# Nanobody design against a Tremellales cytoplasmic protein

The target is a cytoplasmic protein, or possibly one domain of it, from the fungal order Tremellales. Its site combines helices and loops, with a charged patch beside hydrophobic ones. All structures and binding outcomes here are computed, not measured.

Target sequence: MPPQSALIIGASRGLGLALVKHYASTIPPSNVYATVRGHVSSDTFPKGVNVIQDIDLSKEDCGKKIVNGLQGAAVQIVVYVAGVLKPESLEKLDWEGQVLMYKVCSIAPVFVIKELLFASSLSPDAKIALLTSEGGSIALRTEAEGGGMFGHHGSKAAGNMVGHLLSYDLKQRGIPIAMIHPGFLKTEMTKNAGFEPFYDQFGAITPDEAAKPFADFVNQLEPSQSGKHWAPLGGKGIGNAEEVLGKEAANKSGPLEIPW

Starting nanobody, the initial running best: QVQLVESGGGLVQAGGSLRLSCAASGINFNNYIMGWYRQAPGKERELVAGISTGGSKTYYADSVKGRFTISRDNAKNTVYLQMNSLKPEDTAVYYCAAFNRYIQDEFYWGQGTQVTVSS

Folding the sequences together gives this model.
């Protein structure tokens, strides 16, 4: 049975926007909710989608503001897809950027889920997805890749930990939660640079192409899958999957459980 | 700030070889997928070869497969393109590029080095 409502947190562009478009094509748009940090033009989302504006996920009150924007609605599918990405090396650290990454990627999800739960904004059959990254898997990090990316990888690893802990708190309420690596995603800049042949060879896809398999995985999320780190597209889109996990595991069809 | 500096270009007879180098500074080289592009006069820039952050995965355009080899030395922050069995149609400006594996919108280009293959 398809879901009847969805809330996409962090929906202004990329995968978040693609997920809003996907859900609005499969359920009534009036049952789809999208949060954005500021304001968006009226034609950004499909007509009828409920846009919750001015949601700053670096602020403690973001969960309460989201609940207010739902105006008493309860939602079945919740996807927290917001993130902040900044490059880093030991030679060029960014203290404020790291703090922001942790706030948005690992702190805010806990506060948002708490507010949704305690305000009865989750339907009885709700399912939750937190966007993290294979970059947050310690087991997948190799010496050949080197260091750097401290805020990105660190905040995604922290997101994996808090989502895992949340699965215990949500278990008695029957609400599964998964931490999801969405795949190796391309951008218009990647296309304009002409790098797509490399990316295509190694399983890169657009946000629009990623939205359906991502949503299918979340819509069918089972209790046994709760509290774990998943790649719905399998080892495709995980560049070192064969090196670290072995060829058989990396190339198995279907969703892949990513090690911590 | 970020610099990608190509070297090793020049004039070579058909059938000959050249080795291009691209030295990177101002980035954590290990986090970048590296590519070699070329642009011949009047043509669009095209991806010739690419190499993953750890070096385990490579891409080659069909026109150079079997003749060109991309490699990297992460300790020296350098990517190489070994070009063998060169043909006049390989004549182009060759560019090094760096793409962040996790931040697809962050990438850098070098200034280019001329390769000319005489018949």
């Amino acid at each position: 049975m398809p879901p009847q409502s969805a809330l996409i947190i962090g929906a202004s562009r990329g995968l978040g926007l693609a997920l809003v478009k996907h859900y609005a094509s499969t359920i009534p748009p009036s049952n789809v909710y999208a949060t954005v940090r500021g304001h968006v033009s009226s034609d950004t989302f499909p007509k009828g989608v409920n846009v919750i504006q001015d949601i700053d996920l670096s602020k403690e009150d973001c969960g309460k503001k989201i609940v207010n924007g739902l105006q008493g609605a309860a939602v079945q599918i919740v996807v927290y897809v917001a993130g902040v990405l900044k490059p880093e090396s030991l030679e060029k650290l960014d203290w404020e950027g790291q703090v922001l990454m942790y706030k948005v990627c690992s702190i805010a999800p806990v506060f948002v889920i708490k507010e949704l739960l305690f305000a009865s904004s989750l339907s009885p059959d709700a399912k939750i997805a937190l966007l993290t990254s294979e970059g947050g898997s310690i087991a997948l990090r190799t010496e050949a890749e080197g260091g750097g990316m401290f805020g990105h990888h660190g905040s995604k690893a922290a997101g994996n930990m808090v989502g895992h802990l949340l699965s215990y708190d949500l278990k008695q309420r029957g609400i599964p939660i998964a931490m999801i690596h969405p795949g190796f995603l391309k951008t218009e800049m990647t296309k304009n640079a002409g790098f797509e042949p490399f990316y295509d060879q190694f399983g890169a896809i657009t946000p629009d192409e990623a939205a359906k398999p991502f949503a299918d995985f979340v819509n069918q999320l089972e209790p046994s899958q709760s509290g774990k780190h998943w790649a719905p597209l399998g080892g495709k889109g995980i560049g070192n999957a064969e090196e670290v996990l072995g060829k058989e595991a990396a190339n198995k069809s279907g969703p892949l459980e990513i090690p911590w | 700030q970020v610099q990608l500096v190509e070297s090793g270009g020049g004039l070579v007879q058909a059938g000959g070889s050249l080795r291009l180098s691209c030295a990177a500074s101002g980035i954590n080289f290990n986090n970048y997928i590296m590519g070699w592009y070329r642009q011949a006069p009047g043509k669009e820039r095209e991806l010739v070869a690419g190499i993953s952050t750890g070096g385990s995965k490579t891409y080659y355009a069909d026109s150079v497969k079997g003749r060109f080899t991309i490699s990297r030395d992460n300790a020296k922050n350098t990517v190489y393109l070994q070009m063998n069995s060169l043909k006049p149609e390989d004549t182009a400006v060759y560019y090094c590029a760096a793409f962040n594996r996790y931040i697809q919108d962050e990438f850098y280009w070098g200034q280019g080095t001329q390769v000319t293959v005489s018949s």

Numbering is sequential along each chain, not by an antibody scheme. The nanobody (binder) has 119 residues, and all mutations are in it.

## 1. G35A/F99L

Problem: How does G35A/F99L, in CDR1 and CDR3, compare with the start?

Solution: It is predicted to bind better and becomes the running best. Phe99 contacts target Ala193 and Phe195, whereas Leu99 meets Thr190, Phe195 and Tyr199. Flexible leucine may fit this largely hydrophobic patch better. Position 35 only grazes target Phe195 either way, and neither mutation is isolated.

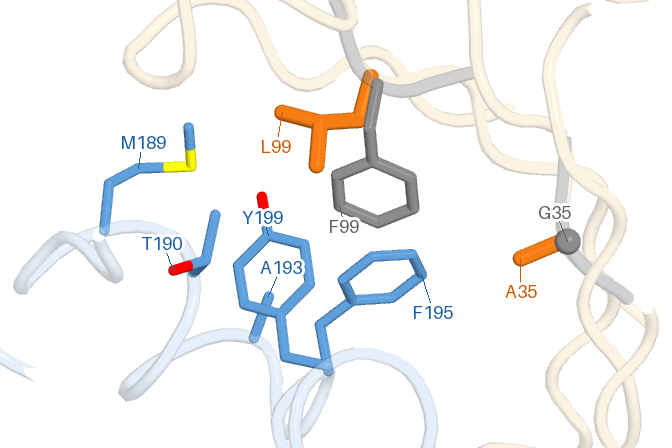
F99L/G35A near target Thr190, Phe195 and Tyr199, with old side chains gray, new ones orange and target residues blue. Here and below, any dashes link polar atoms that lie close in one sampled model; the text goes by what most predictions agree on, which may be fewer bonds.

## 2. T58Q/Y102W

Problem: What does T58Q/Y102W, in CDR2 and CDR3, do?

Solution: Predicted binding is improved, and both mutations carry forward. Trp102 gives up tyrosine's hydrogen bonds to target Glu134 and Arg141 but lies against both, still touching Gly135, Met149 and His153. A broad ring may suffice here. Gln58 keeps threonine's backbone hydrogen bond to target Gln201, and credit cannot be divided.

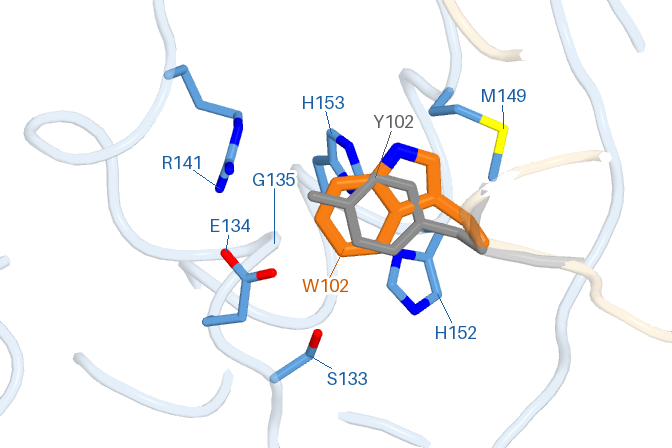
Y102W beside target Glu134, Arg141, Met149 and His153.

## 3. W102H/E106M

Problem: How does W102H/E106M in CDR3 fare?

Solution: It ranks far worse and is dropped. His102 hydrogen-bonds to target Glu145 but loses tryptophan's contacts with Glu134, Gly135 and Arg141, suggesting that the smaller, polar ring covers too little. Met106 touches target Pro87, as glutamate does.

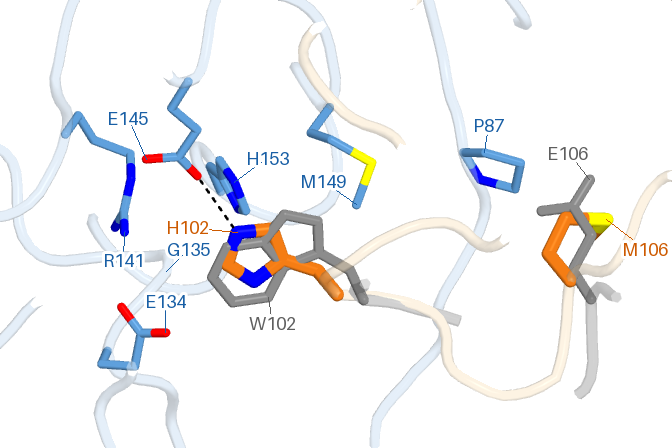
W102H/E106M near target Pro87, Glu145, Met149 and His153.

## 4. N28F/A35G

Problem: What follows from N28F/A35G in CDR1?

Solution: The pair is expected to help, giving a new running best. Phe28 trades asparagine's hydrogen bond to the target Gly147 backbone for a place against Ser89, Gly147 and Gly148, where glycines leave room for a ring. Position 35 remains marginal. The binder also shifts, moving its Ile33 from target Phe195 to Phe184 and Phe202, so the gain may be distributed.

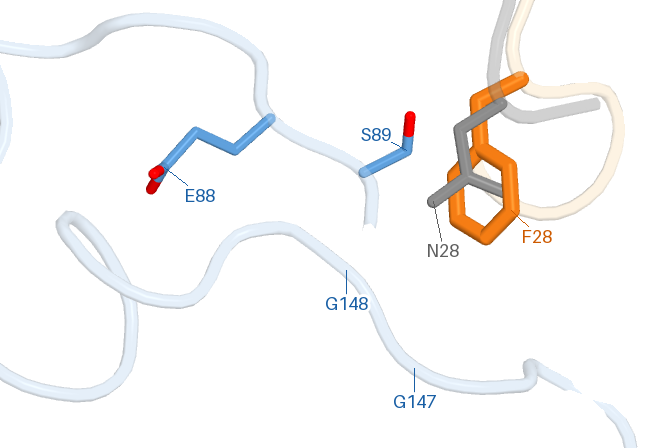
N28F beside target Ser89, Gly147 and Gly148.

## 5. Q104P/F107L

Problem: What is the effect of Q104P/F107L in CDR3?

Solution: Predicted binding is reduced, so the running best stands. Leu107 loses phenylalanine's contacts with target Met189 and Tyr199, perhaps underfilling this patch. Position 104 exchanges contact with target Leu185 for a backbone hydrogen bond to Tyr199.

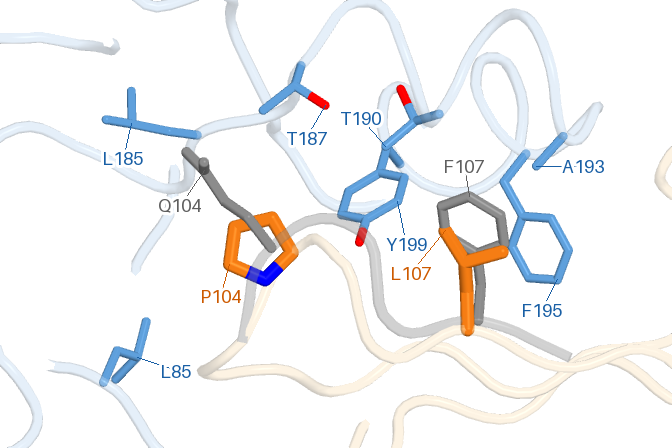
Q104P/F107L near target Leu185, Phe195 and Tyr199.

## 6. F107Y/Y108F

Problem: How does F107Y/Y108F in CDR3 rank?

Solution: It ranks worse and is set aside. Tyr107 hydrogen-bonds to the target Met189 backbone but loses close packing with Met189 and Thr190, so a hydroxyl may fit poorly. Binder Trp109 loses its hydrogen bond to target Ala193. Position 108 stays peripheral.

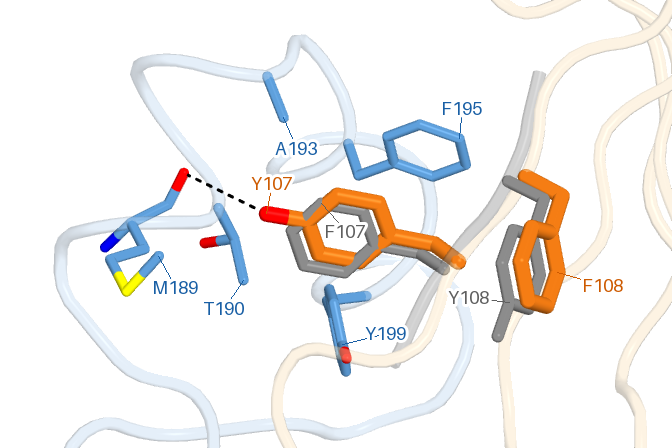
F107Y/Y108F near target Met189, Ala193 and Phe195.

## 7. G35P/R101S

Problem: What happens with G35P/R101S, in CDR1 and CDR3?

Solution: It is predicted to be very damaging and is discarded. Short, neutral Ser101 cannot replace arginine's salt bridges to target Glu134 and Glu145, which probably outweigh repulsion from nearby Arg141. Pro35 gains contact with target Phe195, but the binder shifts, so proline may share the blame.

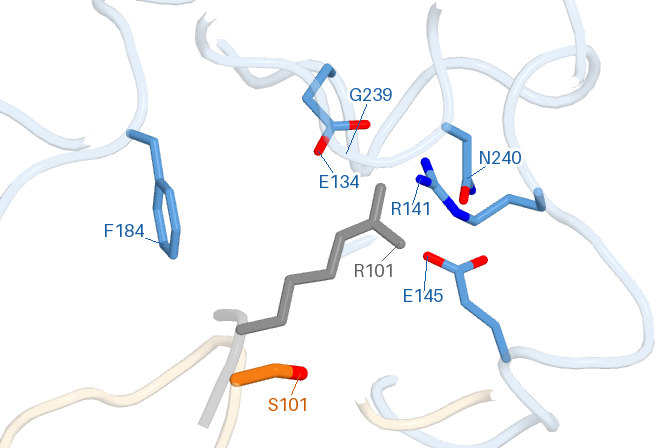
R101S near target Glu134, Arg141 and Glu145.

## 8. F28H/D105M

Problem: How does F28H/D105M, in CDR1 and CDR3, compare?

Solution: It is predicted to bind far worse and is not kept. Met105 still touches target Thr187 and Met189 but lacks aspartate's hydrogen bond to Thr187, a plausible cost. His28 loses target Gly148 while gaining a hydrogen bond to the Gly147 backbone.

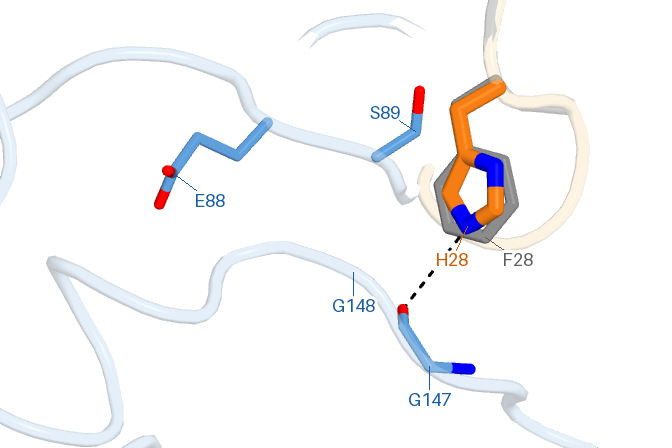
F28H beside target Ser89, Gly147 and Gly148.

## 9. F28N/G54S

Problem: What does F28N/G54S, in CDR1 and CDR2, do?

Solution: Predicted binding is greatly reduced, and the variant is dropped. Asn28 replaces the ring's packing with a hydrogen bond to the target Gly147 backbone. Ser54, like glycine, hardly meets the target. The binder shifts, and its Ile33 leaves target Phe184 and Phe202, which may explain more than either local change.

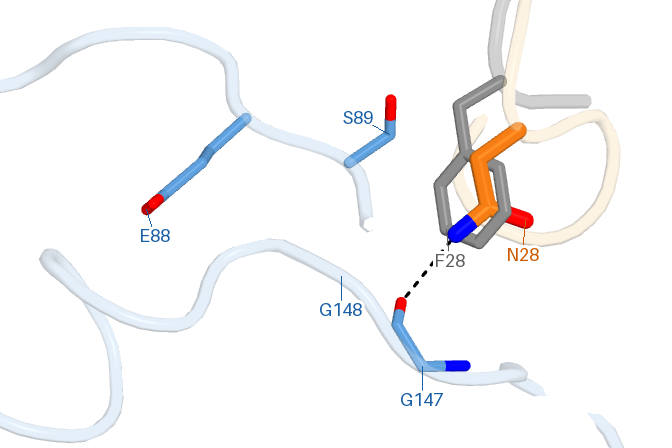
F28N near target Ser89, Gly147 and Gly148.

## 10. F28N/F107P

Problem: Where does F28N/F107P, in CDR1 and CDR3, rank?

Solution: It ranks far below the running best, which stays. Pro107 retains only target Ala193, losing Met189, Thr190, Phe195 and Tyr199, probably a costly loss of hydrophobic burial. Asn28 again exchanges packing for a hydrogen bond.

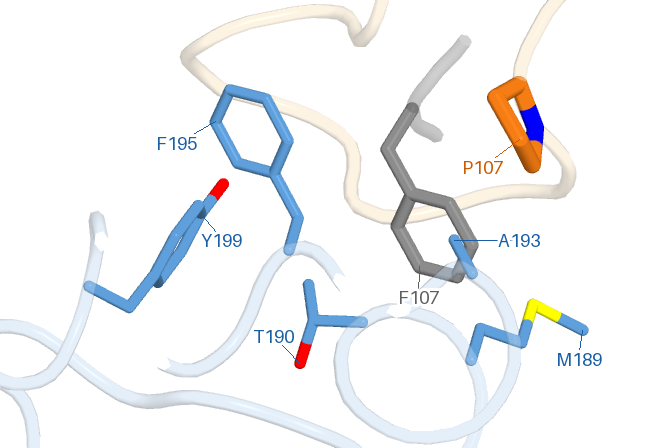
F107P near target Met189, Ala193, Phe195 and Tyr199.

## 11. Y59R/R101T

Problem: What follows from Y59R/R101T, in CDR2 and CDR3?

Solution: The pair is expected to hurt badly and is discarded. Arg59 keeps tyrosine's contacts with target Gln201 and Phe202. Thr101 forfeits the salt bridges to target Glu134 and Glu145, the likelier cause.

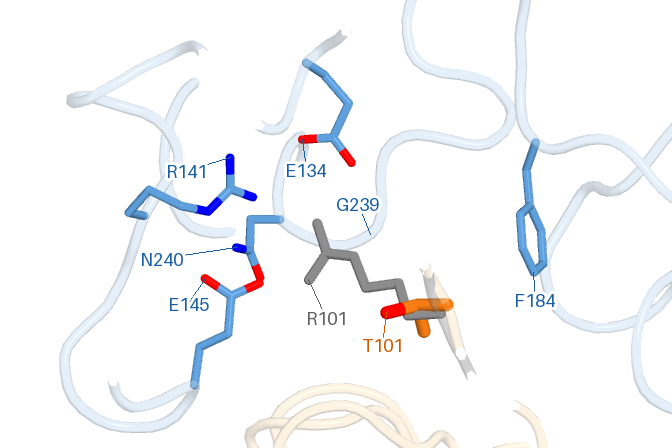
R101T near target Glu134, Arg141 and Glu145.

## 12. F28N/W102F

Problem: How does F28N/W102F, in CDR1 and CDR3, fare?

Solution: Predicted binding is essentially unchanged, and the running best stays. Phe102 preserves tryptophan's contacts, consistent with this spot accepting various large rings. Asn28 touches target Ser89 and hydrogen-bonds to Gly147. Unless the mutations offset each other, Phe28 is dispensable.

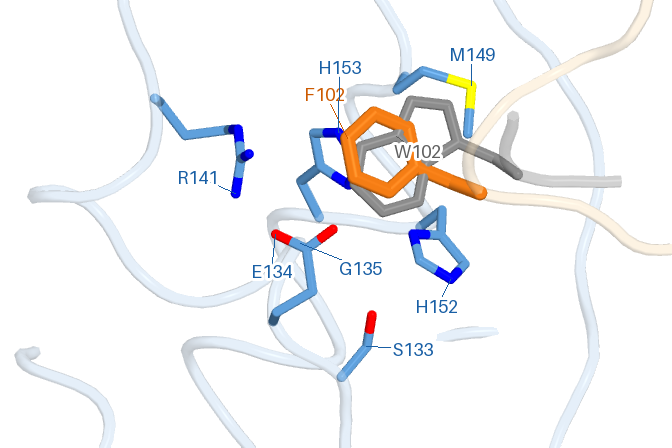
W102F beside target Glu134, Arg141, Met149 and His153.

## 13. F28N/Q104P

Problem: What is the effect of F28N/Q104P, in CDR1 and CDR3?

Solution: It is predicted to bind worse and is set aside. Asn28 behaves as in variant 12, while position 104 moves from target Leu185 to Thr187. Both Pro104 variants rank worse, hinting that proline constrains CDR3 unfavorably.

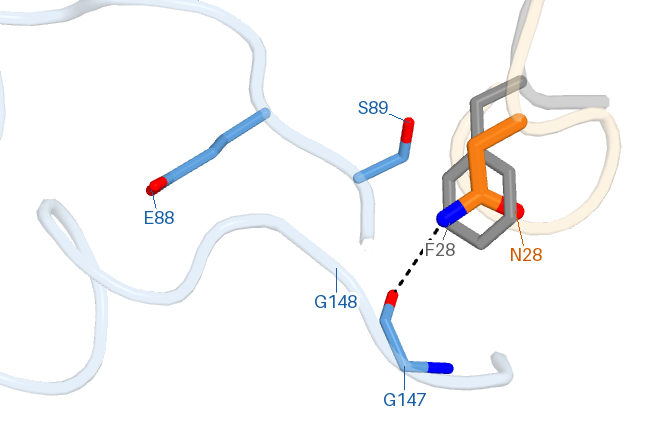
F28N against target Ser89, Gly147 and Gly148.

## 14. I103G/D105E

Problem: What happens with I103G/D105E in CDR3?

Solution: It ranks far worse and is not kept. Gly103 gives up isoleucine's hydrophobic contacts with target Leu85 and Pro87. Glu105 keeps the charge but loses the hydrogen bond to target Thr187, perhaps through its extra length. Either loss could matter.

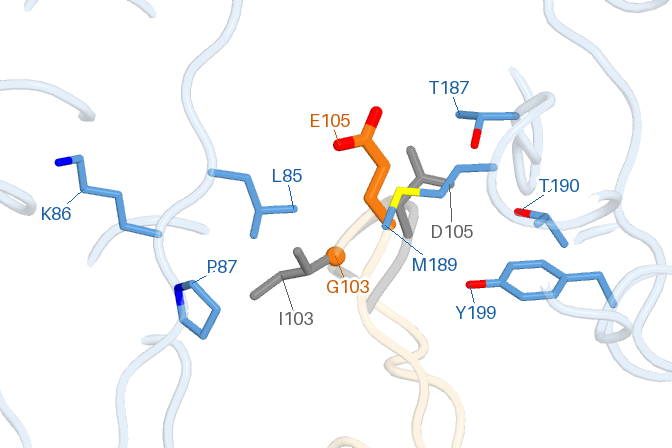
I103G/D105E near target Leu85, Pro87, Thr187 and Met189.

## 15. I33F/Q104L

Problem: How does I33F/Q104L, in CDR1 and CDR3, compare?

Solution: Predicted binding is sharply reduced, so it is dropped. Phe33 meets target Phe184, Phe198 and Phe202, just as isoleucine does, and Leu104 adds Lys186 to Leu185. These contacts do not explain the result, though binder Tyr37 and Leu47 lose contact with target Phe198 and Gln201, respectively.

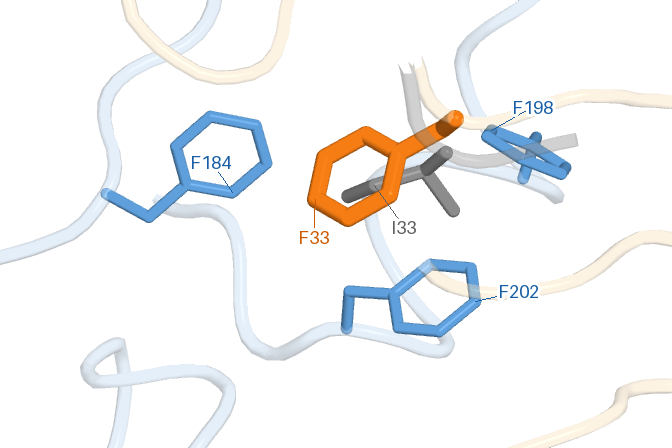
I33F among target Phe184, Phe198 and Phe202.

## 16. R101N/D105S

Problem: What does R101N/D105S in CDR3 do?

Solution: It is predicted to be very damaging, leaving the running best in place. Asn101 loses the salt bridges to target Glu134 and Glu145, and Ser105 loses the hydrogen bond to Thr187. Neither polar replacement reproduces the charged original's interactions.

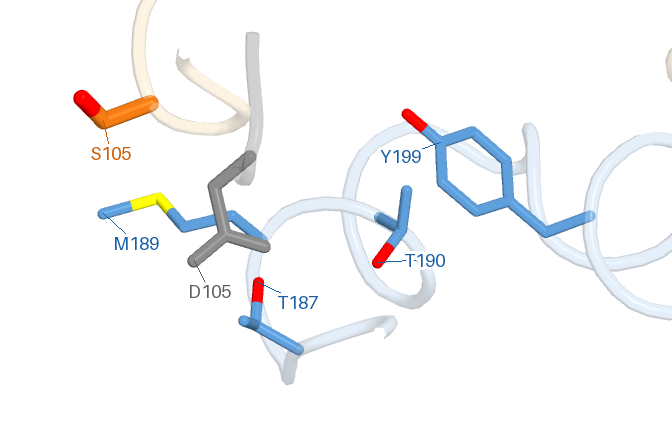
D105S near target Thr187 and Met189.

## What this target wants from a binder

The overall best is variant 4, carrying N28F/T58Q/F99L/Y102W. It ranks far better than the start, with a confidently predicted interface.

Final sequence: QVQLVESGGGLVQAGGSLRLSCAASGIFFNNYIMGWYRQAPGKERELVAGISTGGSKQYYADSVKGRFTISRDNAKNTVYLQMNSLKPEDTAVYYCAALNRWIQDEFYWGQGTQVTVSS

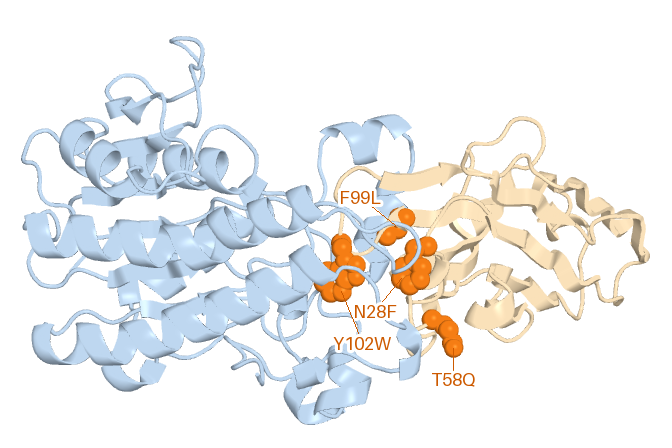
The final complex, with the target pale blue, the binder pale orange and side chains differing from the start as orange spheres.

Mutations come in pairs, so individual preferences are inferences. The predictions favor an interface carried largely by CDR3. Binder Arg101 supplies a long, positive side chain for target Glu134 and Glu145, and Asp105 a short hydrogen-bond acceptor for Thr187. Every variant replacing either ranks far worse. Position 102 suits a large aromatic, tryptophan or apparently phenylalanine, beside target Met149 and His153.

They also favor hydrophobic coverage: binder Leu99 and Phe107 against target Phe195 and Tyr199, Ile33 among Phe184, Phe198 and Phe202, and Ile103 against Leu85 and Pro87. Position 28 appears able to take phenylalanine or asparagine.

The predictions argue against proline at binder positions 35, 104 and 107, smaller side chains at 103 and 107, histidine at 102, and trading close packing for a hydrogen bond at 107.